# Fitting a nanobody to ArfGAP1

The surface this nanobody covers on ADP-ribosylation factor GTPase-activating protein 1 (ArfGAP1) spans a helix and the neighboring strands and loops. Tryptophan, leucine, methionine and phenylalanine lie there among charged side chains.

The target sequence is: MASPRTRRVLKEVRTQDENNTCFECGAFNPQWVSVTYGIWICLECSGKHRGLGVHLSFVRSVTMDKWKDIELEKMKAGGNGKFRLFLELQEDYDPNWTLQDKYNSRAAALFRDKGARPEGEGTHPERDASPPQGTPSGT

The starting nanobody is: QVQLQESGGGLVQAGGSLRLSCAASGSSISNLPVGWYRQAPGKQREFVAISQGSELSYAGSVKGRFTISRDNAKNTVYLQMNSLEPEDTAVYYCNVDYDEENYWGQGTQVTVSA

Here is the predicted structure of the unmutated complex.
Amino acid sequence: MASPRTRRVLKEVRTQDENNTCFECGAFNPQWVSVTYGIWICLECSGKHRGLGVHLSFVRSVTMDKWKDIELEKMKAGGNGKFRLFLELQEDYDPNWTLQDKYNSRAAALFRDKGARPEGEGTHPERDASPPQGTPSGT
Amino acid sequence: QVQLQESGGGLVQAGGSLRLSCAASGSSISNLPVGWYRQAPGKQREFVAISQGSELSYAGSVKGRFTISRDNAKNTVYLQMNSLEPEDTAVYYCNVDYDEENYWGQGTQVTVSA
């Protein structure tokens, strides 16, 4: 169950950045989020996001789940409007993406890395987290 | 930990009905989001229906034909599928969100002949 502080923070964040409608379908007053992108989504779209897997989208209920401070910070840093604009500005943007293609895209991966760099970095090499980076890799 | 097992799939003619079951063991799922998904050969897995508490939602392609329900005493979630069409042919999976993890069953095959 969300703490009083968590509920206060999320109530404020919901009023911002087009968060009062579902990011995917526009349904009013979404009660679910994808913490990974800081986006607000309806029950139906939350089910679709779960089908992607937690590595692509980490779904939370606004009221029923226990929230960590880092998850609240991701919600403050993201947003429906912010993520929509970010995607539209990326070189690989495709307005006709399927849900799977959107969240497997380089654009989505860049957004995940930018906002959620893991503490204590894992010992496993990342797969597709930073494909075509374009950075000089010491070649 | 939670384990899921789907059952109730099979071969049915178009217009027919089937009821799928998703039996959970290891932990109660009565307060958890439980969803049904399906995957046809060569296609991506797609959302079918989700239940959490008293709230239900369906993919547009199955709304009005499919009904998700629960029996908490049996720790089981059902998918009643009516007016089946060949396009409903797929392996059907249930999923539960438990302890920050998604748990999937092994799936049950549904085949709808013309």

Numbering runs sequentially along each chain, not by an antibody scheme. The binder's framework rests on the target helix around G47 and G51. Of its three variable loops, CDR1 meets target W32 and R50, CDR2 covers W32, L43, E44 and M64, and CDR3 reaches R50, F58, R60 and K68.

All structures and outcomes here are computed predictions, not measurements. Each candidate is made from the best design so far, the parent sequence.

## CDR1, CDR2 and the surface around target W32

Is a candidate with Q to Y at position 52 and S to A at position 57 expected to keep, gain or lose binding? It is likely to gain a great deal, and it becomes the parent sequence. Position 52 still lies against target W32 and M64, and position 57 against L43 and E44, while binder K63 gains a salt bridge to target E44. An aromatic ring may suit the greasy W32 and M64, though neither substitution can be credited alone.

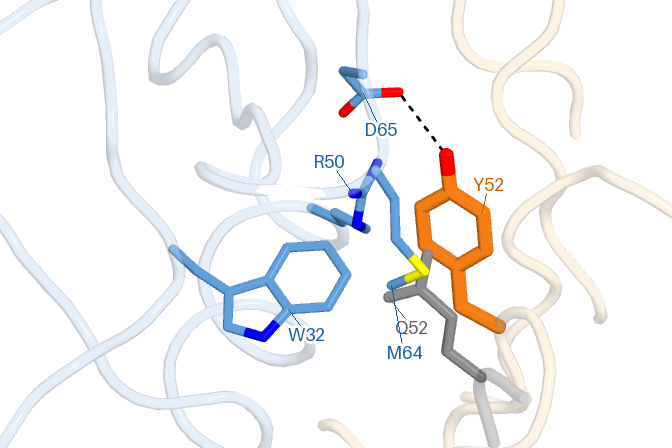
Q to Y at position 52, with the old side chain gray, the new one orange, and target W32, R50, M64 and D65 blue. These views use one predicted model apiece and draw its polar contacts as dashes; only those that persist from model to model count as bonds in the text.

Are P to L at position 33 and Y to R at position 52 expected to enhance or reduce affinity? They are expected to reduce it sharply. L33 adds contact with target W32, and R52 adds a hydrogen bond to the target's M64 backbone and a salt bridge to D65. Binder D97 stops packing against target R50, but the contacts hardly explain so large a loss.

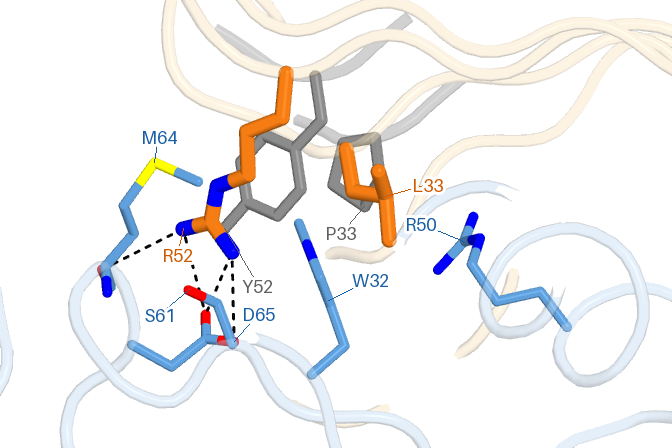
Y to R at position 52 and P to L at position 33, beside target W32, R50, M64 and D65.

## The loops and their charged neighbors

Would D to V at position 97 and E to V at position 100 make a stronger or weaker binder? Much weaker, the prediction suggests. In the parent sequence, these acids form salt bridges with target R50 and K68, respectively. Valine can make neither, a plausible cause, although the candidate cannot be placed reliably on the target.

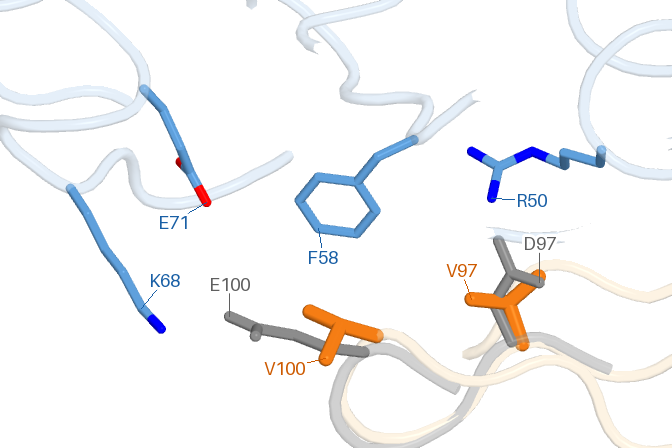
D to V at position 97 and E to V at position 100, laid onto the earlier pose near target R50, F58, K68 and E71.

What happens to binding with Y to K at position 58 and A to K at position 59? It is likely to fall steeply. Both original residues only graze target E44, and neither lysine pairs with it. The bridge from binder K63 to E44 also disappears, so extra positive charge may disturb an existing pairing.

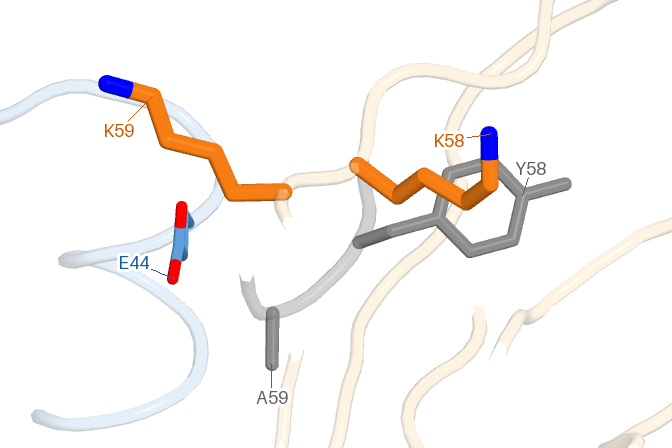
Y to K at position 58 and A to K at position 59, with target E44.

Does P to Q at position 33 raise or lower predicted affinity? It lowers it greatly. The proline rests against target R50, while the glutamine candidate has no dependable binding geometry. Proline's rigid ring may help hold CDR1 in shape, which would also fit the earlier leucine result.

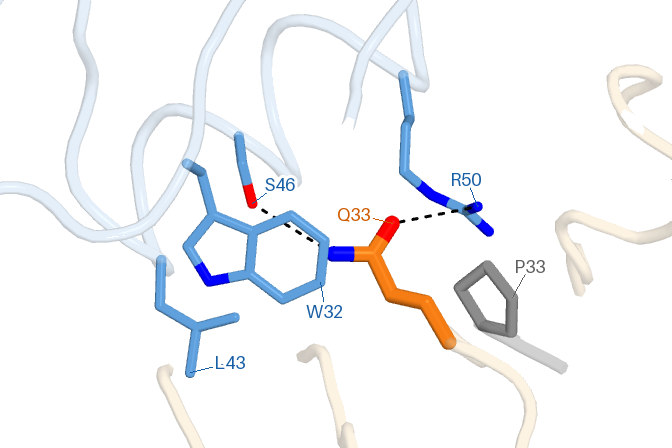
P to Q at position 33, among target W32, L43, S46 and R50.

Is the candidate with E to L at position 100 stronger or weaker? It is predicted to be far weaker, and its placement is uncertain. The glutamate touches target F58 and pairs with K68, despite sitting near the acidic E71. Leucine offers only a greasy surface, which seems insufficient among these charges.

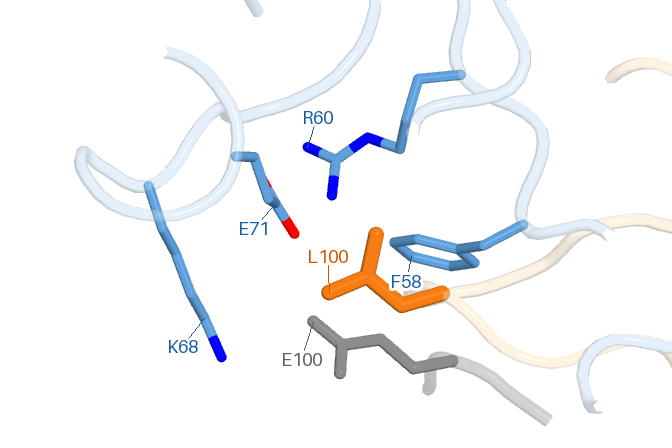
E to L at position 100, near target F58, R60, K68 and E71.

## Binder position 50 and the target helix

Should I to M at position 50 keep, gain or lose binding? It is likely to lose binding. Methionine retains isoleucine's contact with target L43 and also reaches W32, but the binder shifts. The branched isoleucine may seat the nanobody better.

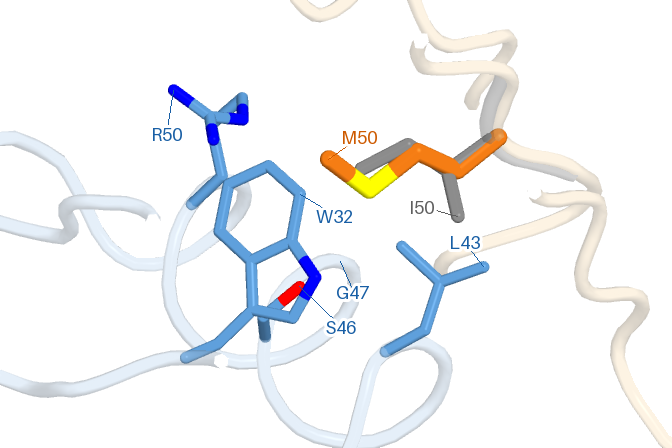
I to M at position 50, with the old binder laid onto the new pose near target W32, L43 and G47.

Is I to Q at position 50 affinity-enhancing or affinity-reducing? It is expected to be strongly reducing. No trustworthy pose emerges, perhaps because a polar amide is a poor replacement for hydrocarbon against target L43.

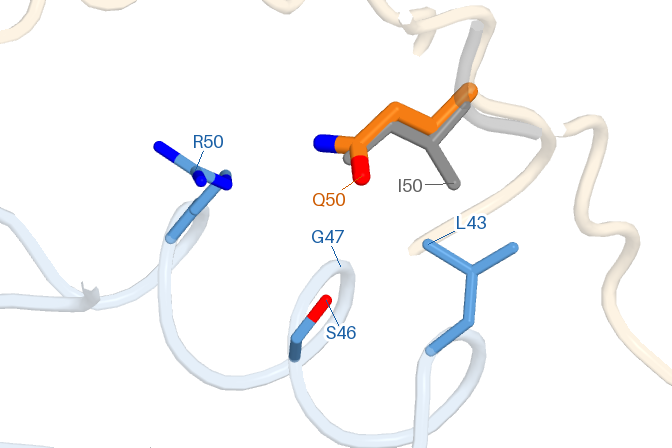
I to Q at position 50, laid onto the earlier pose beside target L43, S46, G47 and R50.

Would I to P at position 50 with N to F at position 102 strengthen or weaken binding? Modelled binding is much weaker, with no reliable arrangement of the complex. Proline may distort the backbone where isoleucine meets target L43. N102 only skims target R50, G53 and V54, but a bulky ring there could share the blame.

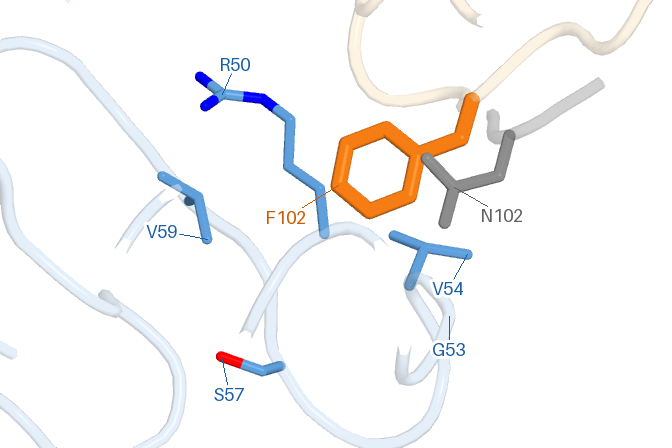
N to F at position 102, near target R50, G53 and V54.

## CDR3 and CDR2, from target R50 to E71

How is binding expected to respond to E to R at position 100? A large gain is likely, and this candidate becomes the parent sequence. Arginine keeps the contact with target F58, forms a salt bridge with E71 and hydrogen-bonds to the K66 backbone. Elsewhere, binder E55 meets target L43. Turning repulsion from E71 into attraction apparently outweighs losing the K68 bridge and placing a positive charge near target R60 and K68.

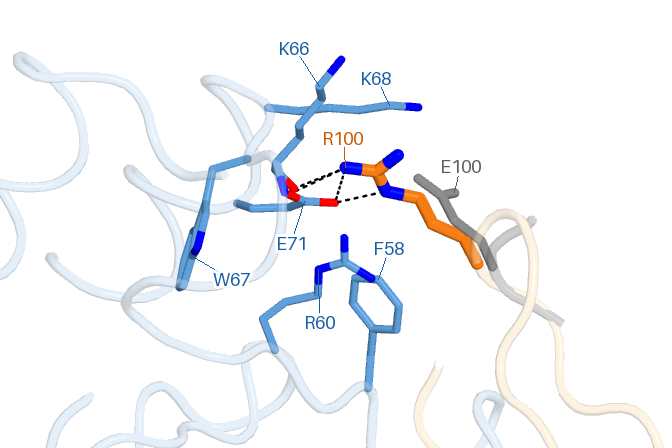
E to R at position 100, among target F58, R60, K66, K68 and E71.

Do Y to W at position 52 and D to N at position 97 enhance or reduce affinity? A large reduction is expected. In the current parent sequence, Y52 hydrogen-bonds to target D65; tryptophan loses that bond while touching S61. The neutral N97 gives up aspartate's salt bridge to target R50. Either loss could matter.

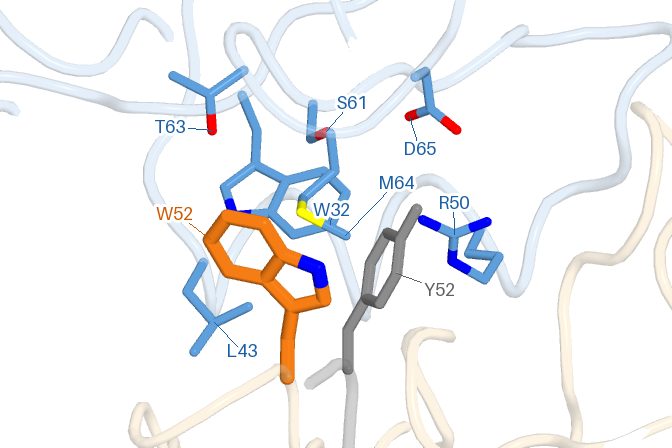
Y to W at position 52, beside target W32, S61, M64 and D65.

Would Y to G at position 52 and R to K at position 100 give a stronger or weaker candidate? Weaker, by prediction. Glycine leaves little contact with target W32 and M64 and none with D65, and the binder moves. Lysine still touches target F58 but lacks arginine's links to E71 and K66, suggesting that positive charge alone does not secure them.

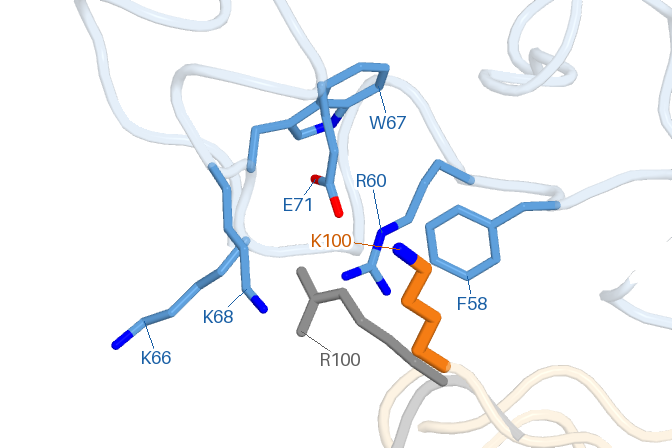
R to K at position 100, near target F58, K66, K68 and E71.

Will L to T at position 56 and D to E at position 97 keep, gain or lose binding? They are likely to gain binding, and both enter the parent sequence. Position 56 only brushes target L43 either way, while E97 forms salt bridges to both target R50 and R60, where aspartate bridges only R50. That longer reach may offset the lost contacts of binder E55 and N102, though the two substitutions are not tested apart.

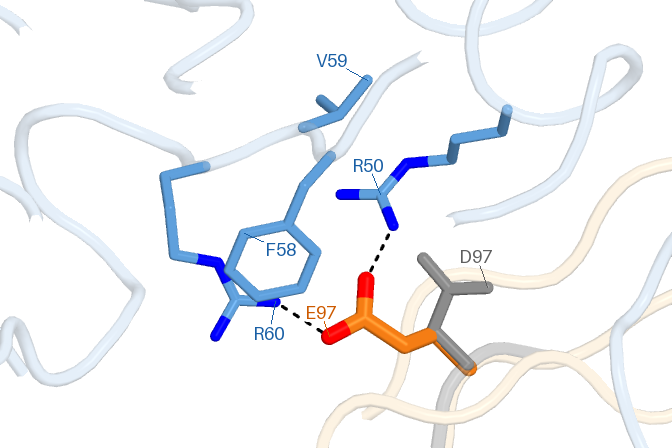
D to E at position 97, with the old binder laid onto the new pose near target R50, F58, V59 and R60.

## CDR2 against target L43 and M64

Are A to I at position 57 and E to T at position 101 expected to raise or lower affinity? They are expected to lower it. Like alanine, I57 touches target L43 and E44, but binder I50 loses L43 and binder K63 loses its bridge to E44. T101 drops a faint contact with target V54. The larger side chain at 57 may be displacing its neighbors.

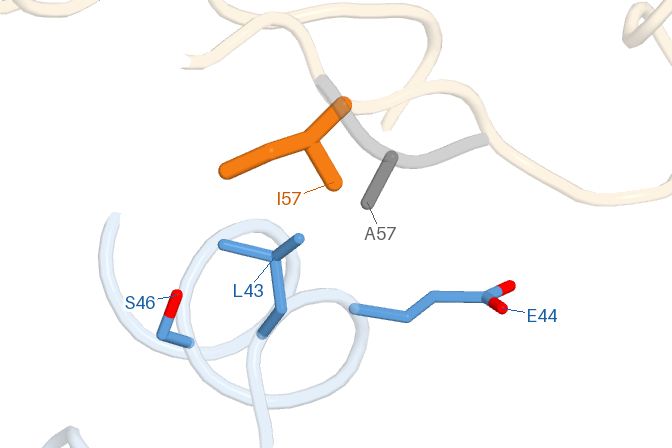
A to I at position 57, beside target L43, E44 and S46.

Does Y to W at position 52 alone make a stronger or weaker binder? The computed answer is weaker. Tryptophan keeps target W32 and M64 and spreads onto L43, R50 and V59 through S61. However, the hydrogen bond to D65 disappears, the nanobody shifts, and its W104 leaves target G51. Broader contact seems a poor trade for tyrosine's fit.

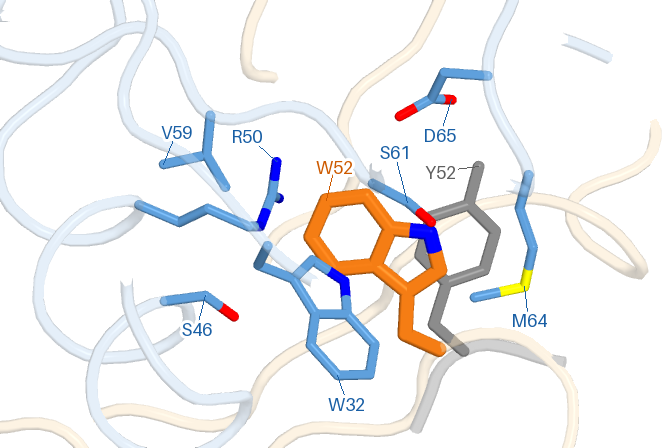
Y to W at position 52, among target W32, R50, V59, S61, M64 and D65.

## Binder position 100 beside target F58

Is binding kept, gained or lost with R to W at position 100 and E to Q at position 101? It is likely to decline. W100 lies against target F58, K66 and K68, but offers E71 a hydrogen bond in place of a salt bridge, possibly a costly exchange. Q101 has no lasting contact, and binder Y52 loses touch with target W32.

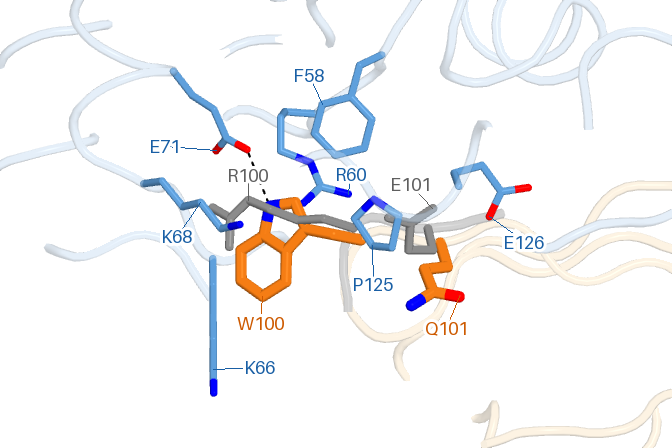
R to W at position 100 and E to Q at position 101, near target F58, K66, K68 and E71.

Would A to R at position 59 and R to V at position 100 enhance or reduce affinity? They are expected to reduce it greatly. Position 59 still only grazes target E44. Valine keeps target F58 but loses K66, K68 and E71, the pose changes, and binder Y52 stops packing against target D65. As with the earlier valine and leucine, a nonpolar side chain seems ill suited to position 100.

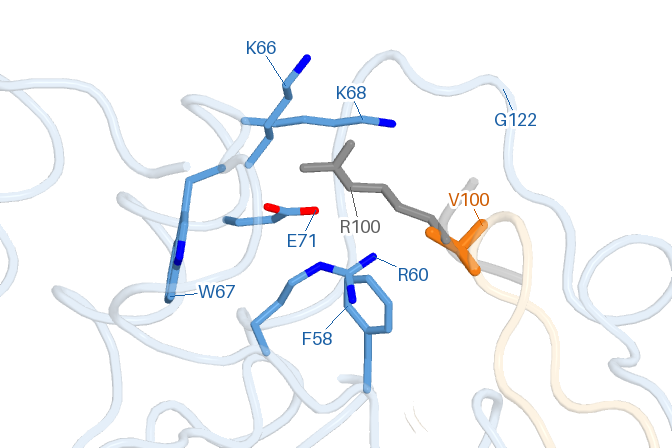
R to V at position 100, beside target F58, K66, K68 and E71.

## The whole interface

The best design carries Q to Y at position 52, L to T at position 56, S to A at position 57, D to E at position 97 and E to R at position 100. It is predicted to bind far better than the start, with a confidently modelled interface.

Its sequence is: QVQLQESGGGLVQAGGSLRLSCAASGSSISNLPVGWYRQAPGKQREFVAISYGSETAYAGSVKGRFTISRDNAKNTVYLQMNSLEPEDTAVYYCNVEYDRENYWGQGTQVTVSA

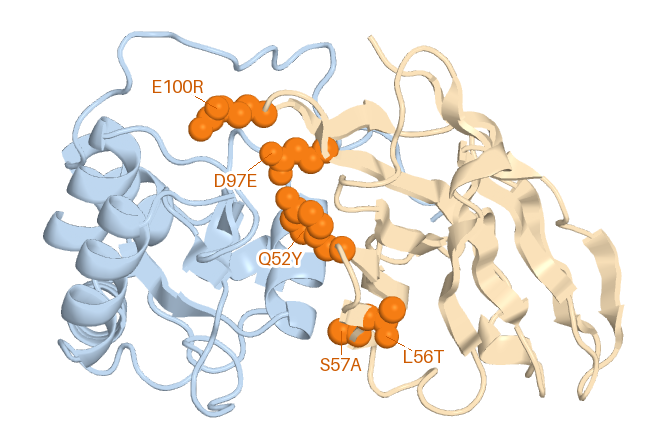
The final complex, with the target pale blue, the binder pale orange and side chains that differ from the start as orange spheres.

In CDR3, the predictions favor long, charged side chains: glutamate at 97 to reach target R50 and R60, and arginine at 100 to engage target E71 and the K66 backbone. The arginine is the only gain isolated by a single substitution.

In the other loops, they favor proline at 33 against target R50, isoleucine at 50 against L43, and a small residue at 57 beside L43 and E44. Tyrosine at 52 supplies a ring for target W32 and M64 and a hydrogen bond to D65. Binder framework residues Y37, F47, K63 and W104 hold the target helix, and Q44 meets target Q100 and D101, though no candidate varies them.

The predictions disfavor removing the acid at 97, putting aliphatic residues at 100, replacing P33 or I50, and enlarging 52 to tryptophan. Bulk at 57 and positive charge at 58 or 59 also look unhelpful, although these, like the changes at 97, appear only in paired substitutions.